# Fitting a nanobody to the helices of FliT

A tyrosine, with leucines and alanines nearby and acidic residues farther out, marks a helical surface of the flagellar protein FliT from Marinagarivorans. This surface is the target for a 124-residue nanobody. All structures and outcomes described here are computational predictions, and none comes from an experiment.

Target sequence: MPLVCSSLVDVIRTRKAMQTAFEVGDWDGVKACDERLGRMLDAAFSDDNRDNTALVAELEKVLAMYARVVTYLPEATAQRWLCATQTP

Starting nanobody: QVQLQESGGGLVQAGGSLRLSCAASGRTDDHPPMGWFRQAPGKEREFVATVLWFSPKTVYADFVKGRFTLSRDNAKNMVYLQMNSLKPEDTAVYYCGATKYDDDDDPGKPTRYWGQGTQVTVSS

The two are predicted to dock like this:
């Protein structure tokens, strides 16, 4: 039975969800996707069956999405998120 | 439009530590995603560590977990990689990379900037 890299699929789906939230200005949605994407990337890089070339290519797309988000994210929102990292 | 300068590489015995630094200059006031990759002779470039969103959100390759720590100083446009418990298989040229959104019509086509690389050699 072929193993589909579900961990890579989860990364792709989460990146696309972040893009959708970004396009409509749903910053809370972007933040939720950011937290989920971190976990999905950790899982993908730990997957023994990973396609490393495909995973690195997807990471490049993820980094592009983050570069876009940080360009347009309001400063007040970014500062609020930084303060939230201190909340248990 | 972004220039990256790595430093801190060198020769170290197995079990030792090194701290890599990457200084970013140019258009960096939007805090572009930055991270580290490495390439050993005859091998593909491989991901080491990146910050996805400011310093609290970092992602590490599995082989690095627990040994390396990535940090970022946005005020100084610096990214650091603290490498502990180094092994001979960590020997590689380490590259700092930055990804910026460019202004063309294709937001899926990022501009990627690389430093020149810094050699890390771990002797047994």
């Amino acid at each position: 039975m072929p193993l589909v890299c579900s961990s890579l699929v989860d990364v792709i789906r989460t990146r696309k969800a972040m893009q959708t939230a970004f396009e409509v200005g749903d910053w809370d949605g972007v933040k939720a996707c950011d937290e989920r994407l971190g976990r999905m990337l950790d899982a993908a890089f730990s997957d023994d069956n990973r396609d490393n070339t495909a995973l690195v290519a997807e990471l490049e797309k993820v980094l592009a999405m983050y570069a876009r988000v940080v360009t347009y994210l309001p400063e007040a929102t970014a500062q609020r998120w930084l303060c939230a990292t201190q909340t248990p | 439009q972004v220039q990256l300068q790595e430093s801190g590489g060198g020769l170290v015995q197995a079990g030792g530590s090194l701290r890599l630094s990457c200084a970013a200059s140019g258009r960096t006031d939007d805090h572009p995603p930055m991270g580290w990759f490495r390439q050993a002779p005859g091998k593909e470039r491989e991901f080491v560590a990146t910050v996805l969103w400011f310093s609290p959100k970092t992602v590490y390759a599995d082989f690095v977990k627990g040994r390396f720590t990535l940090s970022r100083d946005n005020a100084k446009n610096m990214v650091y990689l603290q490498m502990n418990s180094l092994k001979p298989e960590d020997t590689a040229v380490y590259y700092c990379g930055a990804t910026k959104y460019d202004d063309d019509d294709d937001p899926g086509k990022p501009t990627r900037y690389w430093g020149q690389g810094t050699q890390v050699t771990v002797s047994s």

Numbering runs sequentially along each chain rather than following an antibody scheme. The tyrosine, FliT's Tyr66, initially meets the binder's Pro33 in CDR1 and Leu52 and Trp53 in CDR2. The third binding loop, CDR3, lies along the target helix from Glu60 to Tyr72. Each variant is built from, and compared with, the best design so far.

## The loops around FliT's Tyr66 and Ala64

Variant 1 combines Leu52Gly, Thr99Ile and Pro110Ala, and the prediction is, in brief, far worse. Originally, Leu52 rests against FliT's Leu41 and Tyr66, Thr99 against its Leu63, and Pro110 against its Ala64. The variant has no reliable pose. Glycine may leave a hydrophobic gap, but the edits cannot be judged separately.

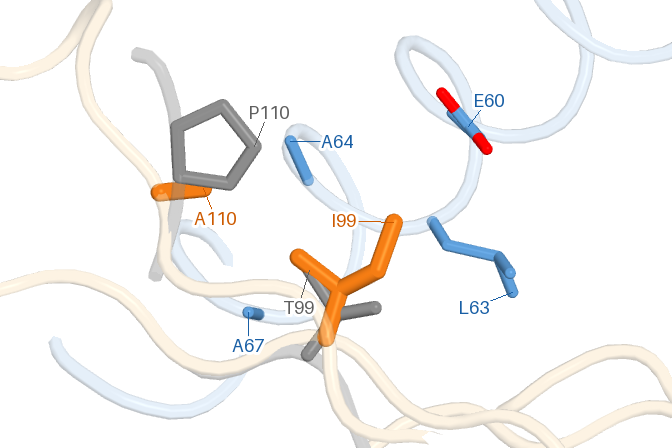
Thr99Ile and Pro110Ala near FliT's Leu63 and Ala64, with old side chains gray, new ones orange and target residues blue. In every panel, a dashed line is a polar contact in that particular model; the discussion ignores those that don't recur across predictions.

Variant 2, with Leu52Gln and Pro110Met, is predicted to strongly disfavor binding. Again the nanobody cannot be placed with confidence. A polar amide may suit FliT's Leu41 and Tyr66 poorly, or methionine may be too long beside its Ala64.

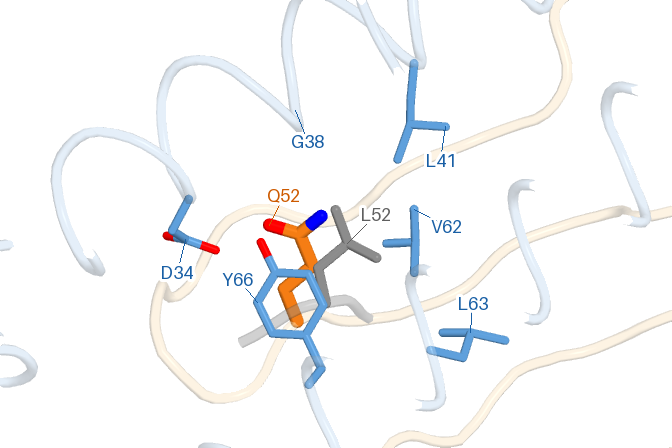
Leu52Gln, laid onto the earlier pose, near FliT's Leu41 and Tyr66.

Variant 3, His31Asn, has no appreciable predicted effect. Either side chain at this CDR1 position only grazes FliT's Val70, which suggests a peripheral role. The starting design stays in place.

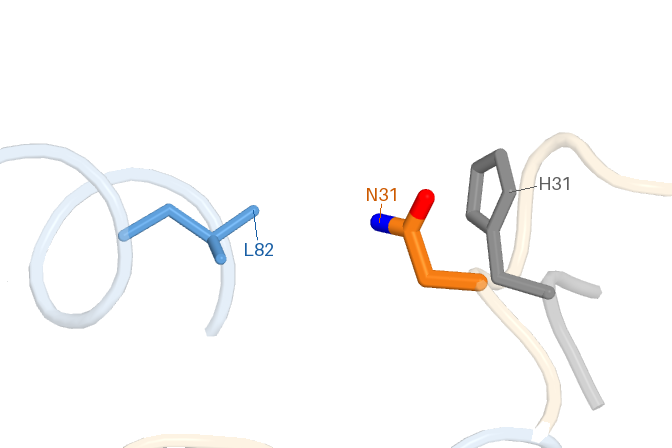
His31Asn beside FliT's Leu82.

## CDR2 and the helix carrying FliT's Asp42

Variant 4, Lys57His with Pro110Val, is classed as strongly enhancing predicted affinity. Lys57 lies against FliT's Asp34, whereas histidine settles against its Gly38 and Asp42, hydrogen bonding to the Gly38 backbone and to Asp42. Glycine leaves a helix backbone accessible, which may suit a compact polar ring. Val110 retains proline's contact with target Ala64. Either edit could contribute, and both are carried forward.

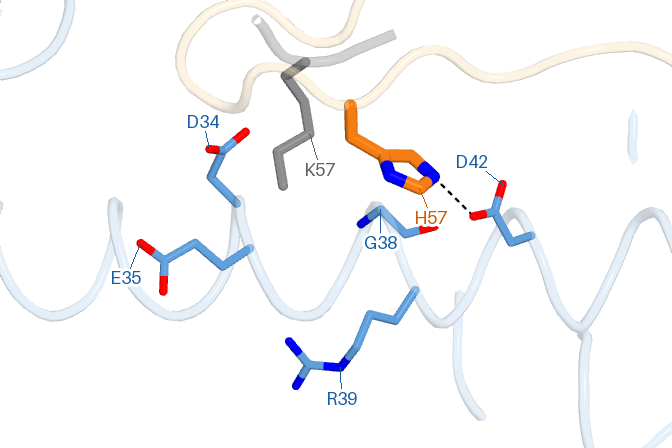
Lys57His with FliT's Asp34, Gly38 and Asp42.

For variant 5, Val59Phe, the short version is no expected change in binding. Valine already touches FliT's Leu41 and Phe45. The ring also reaches its Asp42, but the binder's Ser55 loses a backbone hydrogen bond to target Asp34. Gains and losses may cancel, and valine stays.

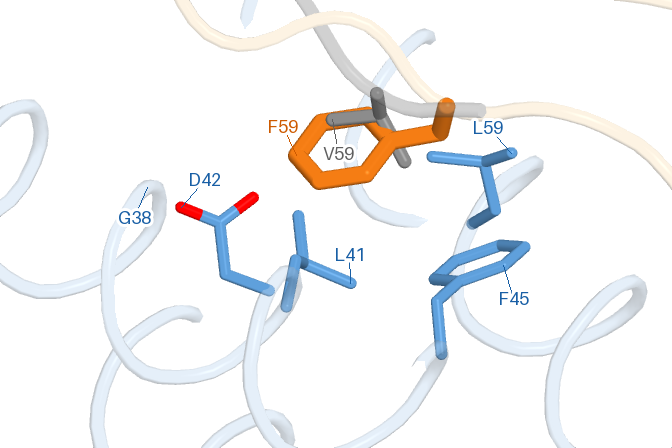
Val59Phe with FliT's Leu41, Asp42 and Phe45.

When Pro56Gly is introduced in variant 6, predicted binding improves. Proline has no lasting target contact, and glycine merely brushes FliT's Thr85. Nearby, however, the binder's Phe54 gains a backbone hydrogen bond to target Asp34, and Trp53 reaches target Ala78. A more flexible backbone may let the loop settle. Gly56 is kept.

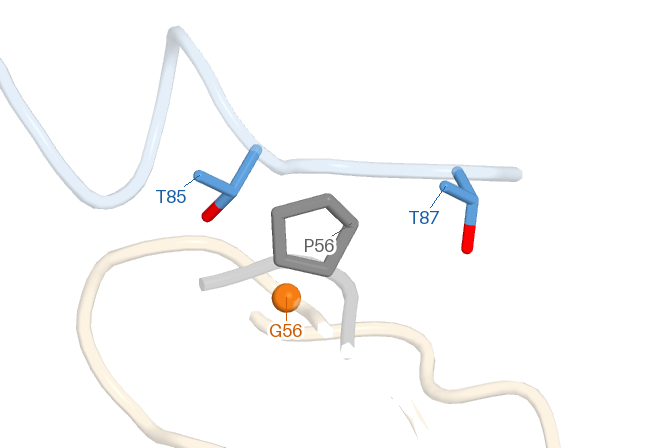
Pro56Gly near FliT's Thr85 and Thr87.

## The target helix from Leu63 to Tyr72

Variant 7 pairs Pro33Leu with Tyr101Asn, and the computed verdict is far worse. Tyr101 spreads across FliT's Ala67, Arg68, Thr71 and Tyr72, a surface the short asparagine hardly reaches. Leu33 keeps target Tyr66 but trades Ala67 for Leu63. Lost aromatic packing is a plausible cause, though it is not isolated.

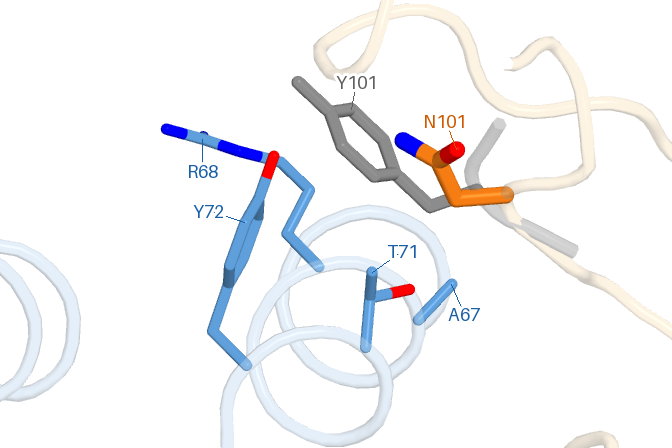
Tyr101Asn with FliT's Ala67, Arg68, Thr71 and Tyr72.

Variant 8, Thr99Leu in CDR3, has a neutral influence on modelled binding. The side chain moves from FliT's Ala67 to its Leu63, apparently exchanging one nonpolar contact for another. The edit is set aside.

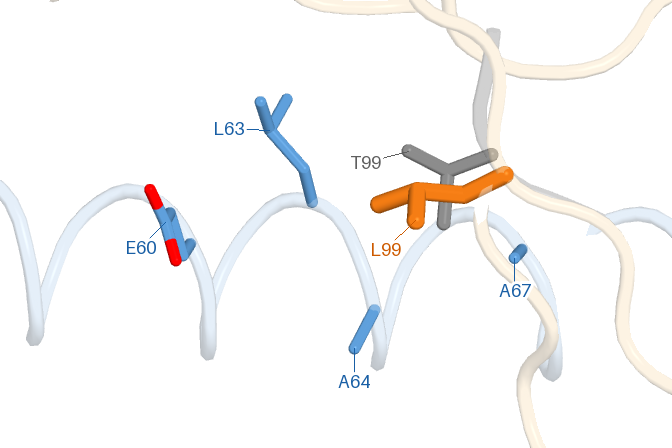
Thr99Leu near FliT's Leu63 and Ala67.

## The patch around FliT's Trp81 and Leu82

Variant 9, with His31Asn, Phe54Leu and Lys109Glu, is classed as reducing predicted affinity. Leu54 keeps FliT's Asp34, Tyr66 and Trp81 as partners but gives up its Val30, Val69 and Leu73, along with the backbone bond to Asp34. Asn31 loosens the contact with target Leu82, while neither residue at 109 engages FliT. Reduced packing may explain the decline in this setting.

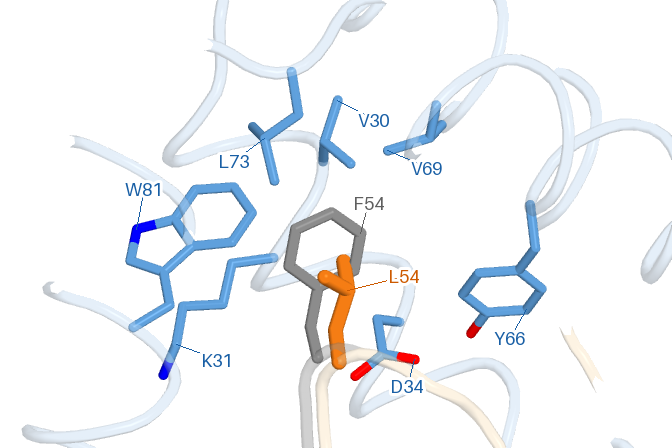
Phe54Leu among FliT's Val30, Tyr66, Leu73 and Trp81.

Variant 10, Asp30Pro with His31Asn, comes down to no expected change. Proline rests on FliT's Val70, which aspartate only skims, while asparagine largely gives up histidine's contact with its Leu82. These shifts may offset each other, and neither edit is kept.

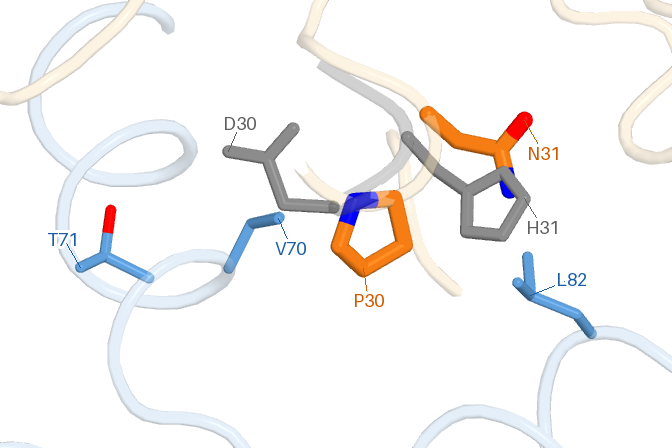
Asp30Pro and His31Asn near FliT's Val70, Thr71 and Leu82.

When variant 11 introduces Asp30Gln, Trp53Phe and Phe54Tyr, predicted binding weakens. The smaller ring at 53 no longer reaches FliT's Leu73 and Ala78. Tyr54 loses target Val30 and Tyr66 and the backbone bond to Asp34, perhaps shifting to accommodate its hydroxyl. Binder position 30 remains marginal.

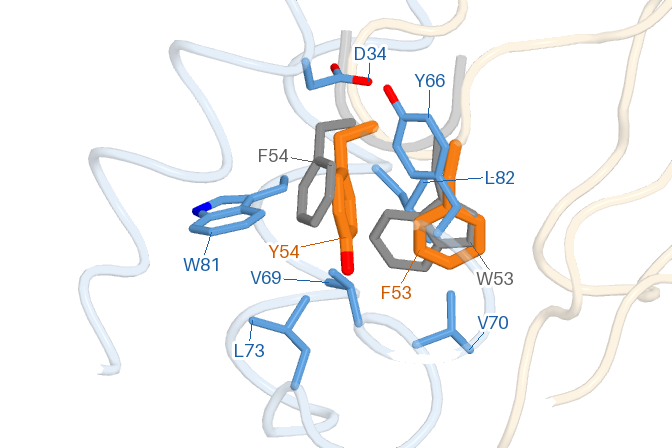
Trp53Phe and Phe54Tyr with FliT's Tyr66, Leu73 and Trp81.

Variant 12 combines Trp53Phe, Asp103Asn and Arg112Tyr, and in a word the prediction is worse. Phe53 again misses FliT's Leu73 and Ala78. Asn103 preserves a hydrogen bond to target Tyr72 but stops packing against it. Tyr112 replaces the salt bridge to target Glu60 with a hydrogen bond to its backbone, so lost charge pairing may also contribute.

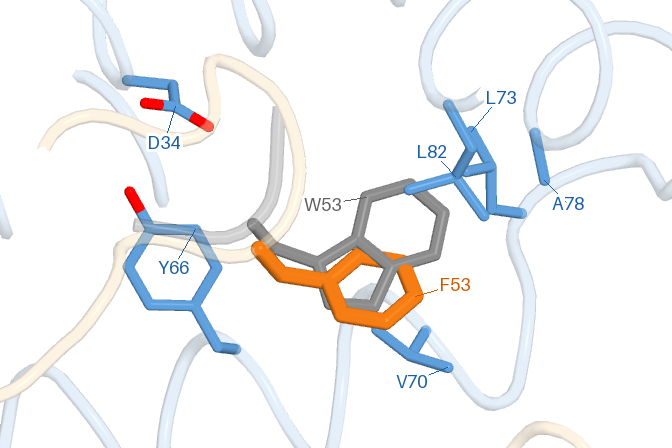
Trp53Phe with FliT's Tyr66, Leu73 and Ala78.

Variant 13, Phe54Leu with Pro107Ser, is predicted to disfavor binding. Leucine again loses FliT's Val30, Val69 and Leu73 and the backbone bond to Asp34, which may be costly in this version of the loop. Neither residue at 107 steadily touches the target, although serine could alter the shape of CDR3.

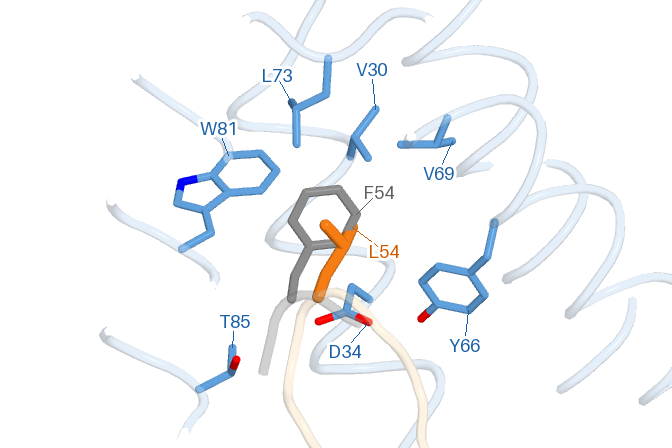
Phe54Leu with FliT's Asp34, Val69, Leu73 and Trp81.

## CDR2 and CDR3 across the helical face

Variant 14, with Thr50Ile, Leu52Val and Tyr101Val, is computed to be highly unfavorable. Ile50 firms up a faint contact with FliT's Leu59, but Val52 leaves its Leu37, Leu41 and Tyr66 for Asp34 and Gly38. Val101 loses target Thr71 and Tyr72. Both valines may be too short to cover the original surfaces.

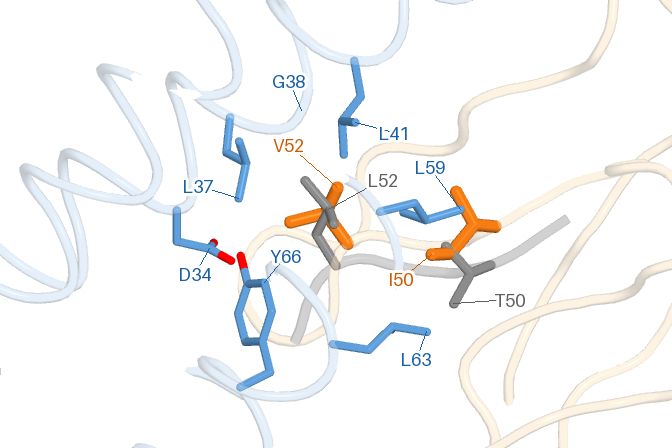
Leu52Val and Thr50Ile near FliT's Leu41, Leu59 and Tyr66.

Variant 15, Val110Arg, is classed as sharply reducing predicted affinity. Valine sits against FliT's Ala64, whereas arginine finds no stable partner. The pose shifts, and the binder's Pro33 leaves target Tyr66 and Ala67. A long, charged side chain probably fits poorly at this close, nonpolar contact.

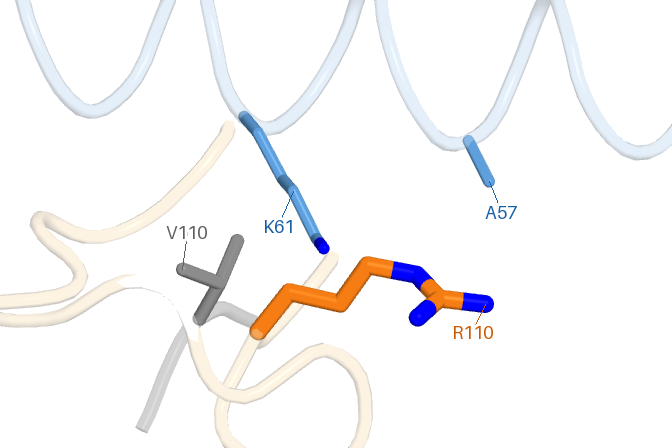
Val110Arg near FliT's Ala57 and Lys61, with the old binder laid onto the new pose.

For variant 16, His57Asn with Tyr101Arg, the short version is much weaker expected binding. The edits replace the histidine bonded to FliT's Gly38 and Asp42 and the ring lying between its Ala67 and Tyr72. No dependable pose emerges, so contacts cannot show which change matters more.

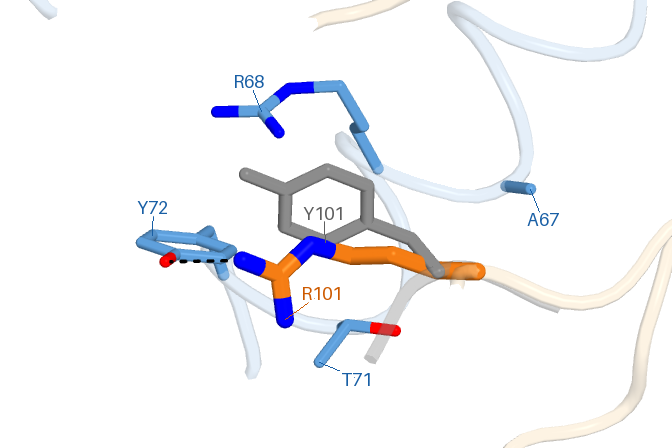
Tyr101Arg with FliT's Ala67, Arg68, Thr71 and Tyr72.

When variant 17 brings Trp53Pro, Phe54Leu and Thr99Leu into the best design so far, predicted binding improves. Pro53 keeps FliT's Tyr66 and Val70 but loses its Leu73, Ala78 and Leu82. Leu54 has the same reduced footprint as before, Leu99 moves from target Ala67 to Leu63, and the binder's Thr50 gains target Leu59.

These contacts do not explain the improvement. Thr99Leu alone is neutral, and Phe54Leu otherwise appears in poorer variants. Proline may hold the loop in a shape that suits leucine, but no variant isolates it. All three edits are kept.

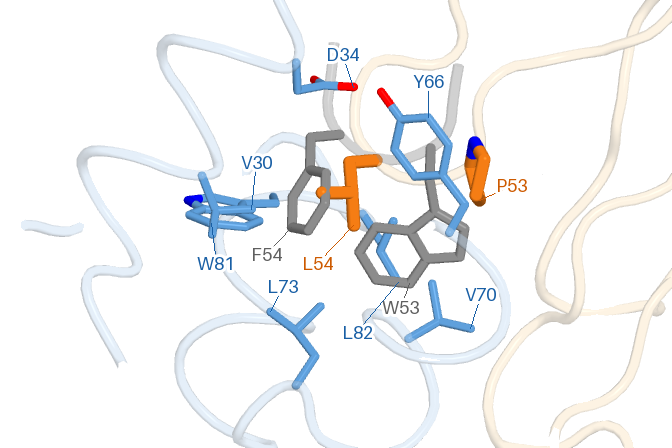
Trp53Pro and Phe54Leu with FliT's Tyr66, Val70 and Trp81.

## The interface as a whole

Variant 17 is the best design overall and is predicted to bind far better than the start. It carries Trp53Pro, Phe54Leu, Pro56Gly, Lys57His, Thr99Leu and Pro110Val.

Final nanobody: QVQLQESGGGLVQAGGSLRLSCAASGRTDDHPPMGWFRQAPGKEREFVATVLPLSGHTVYADFVKGRFTLSRDNAKNMVYLQMNSLKPEDTAVYYCGALKYDDDDDPGKVTRYWGQGTQVTVSS

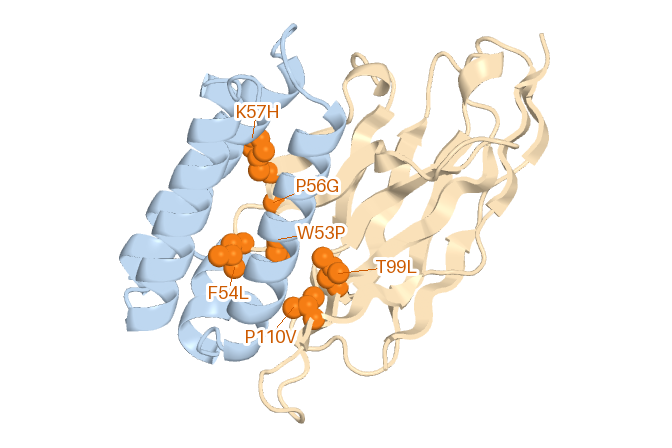
The final complex, with FliT pale blue, the nanobody pale orange and side chains that differ from the start as orange spheres.

The predictions favor a nonpolar center: the binder's Leu52 against FliT's Leu41 and Tyr66, Pro33 against its Tyr66 and Ala67, a broad ring at 101 reaching its Tyr72, and a compact residue such as valine at 110 over its Ala64. The unedited framework Phe47 extends this surface to target Phe45 and Leu59. Around it, the favored designs match the target's acids, with His57 hydrogen bonding to Asp42 and Arg112 pairing with Glu60.

In CDR2, the predictions favor glycine at 56, and Pro53 and Leu54 as a set with CDR3's Leu99. The edits tried at binder positions 30, 31 and 59 offer little. The clearest thing to avoid is arginine at 110. Smaller or polar residues at 52, nonaromatic residues at 101 and phenylalanine at 53 also look unfavorable, though that evidence comes only from combined edits.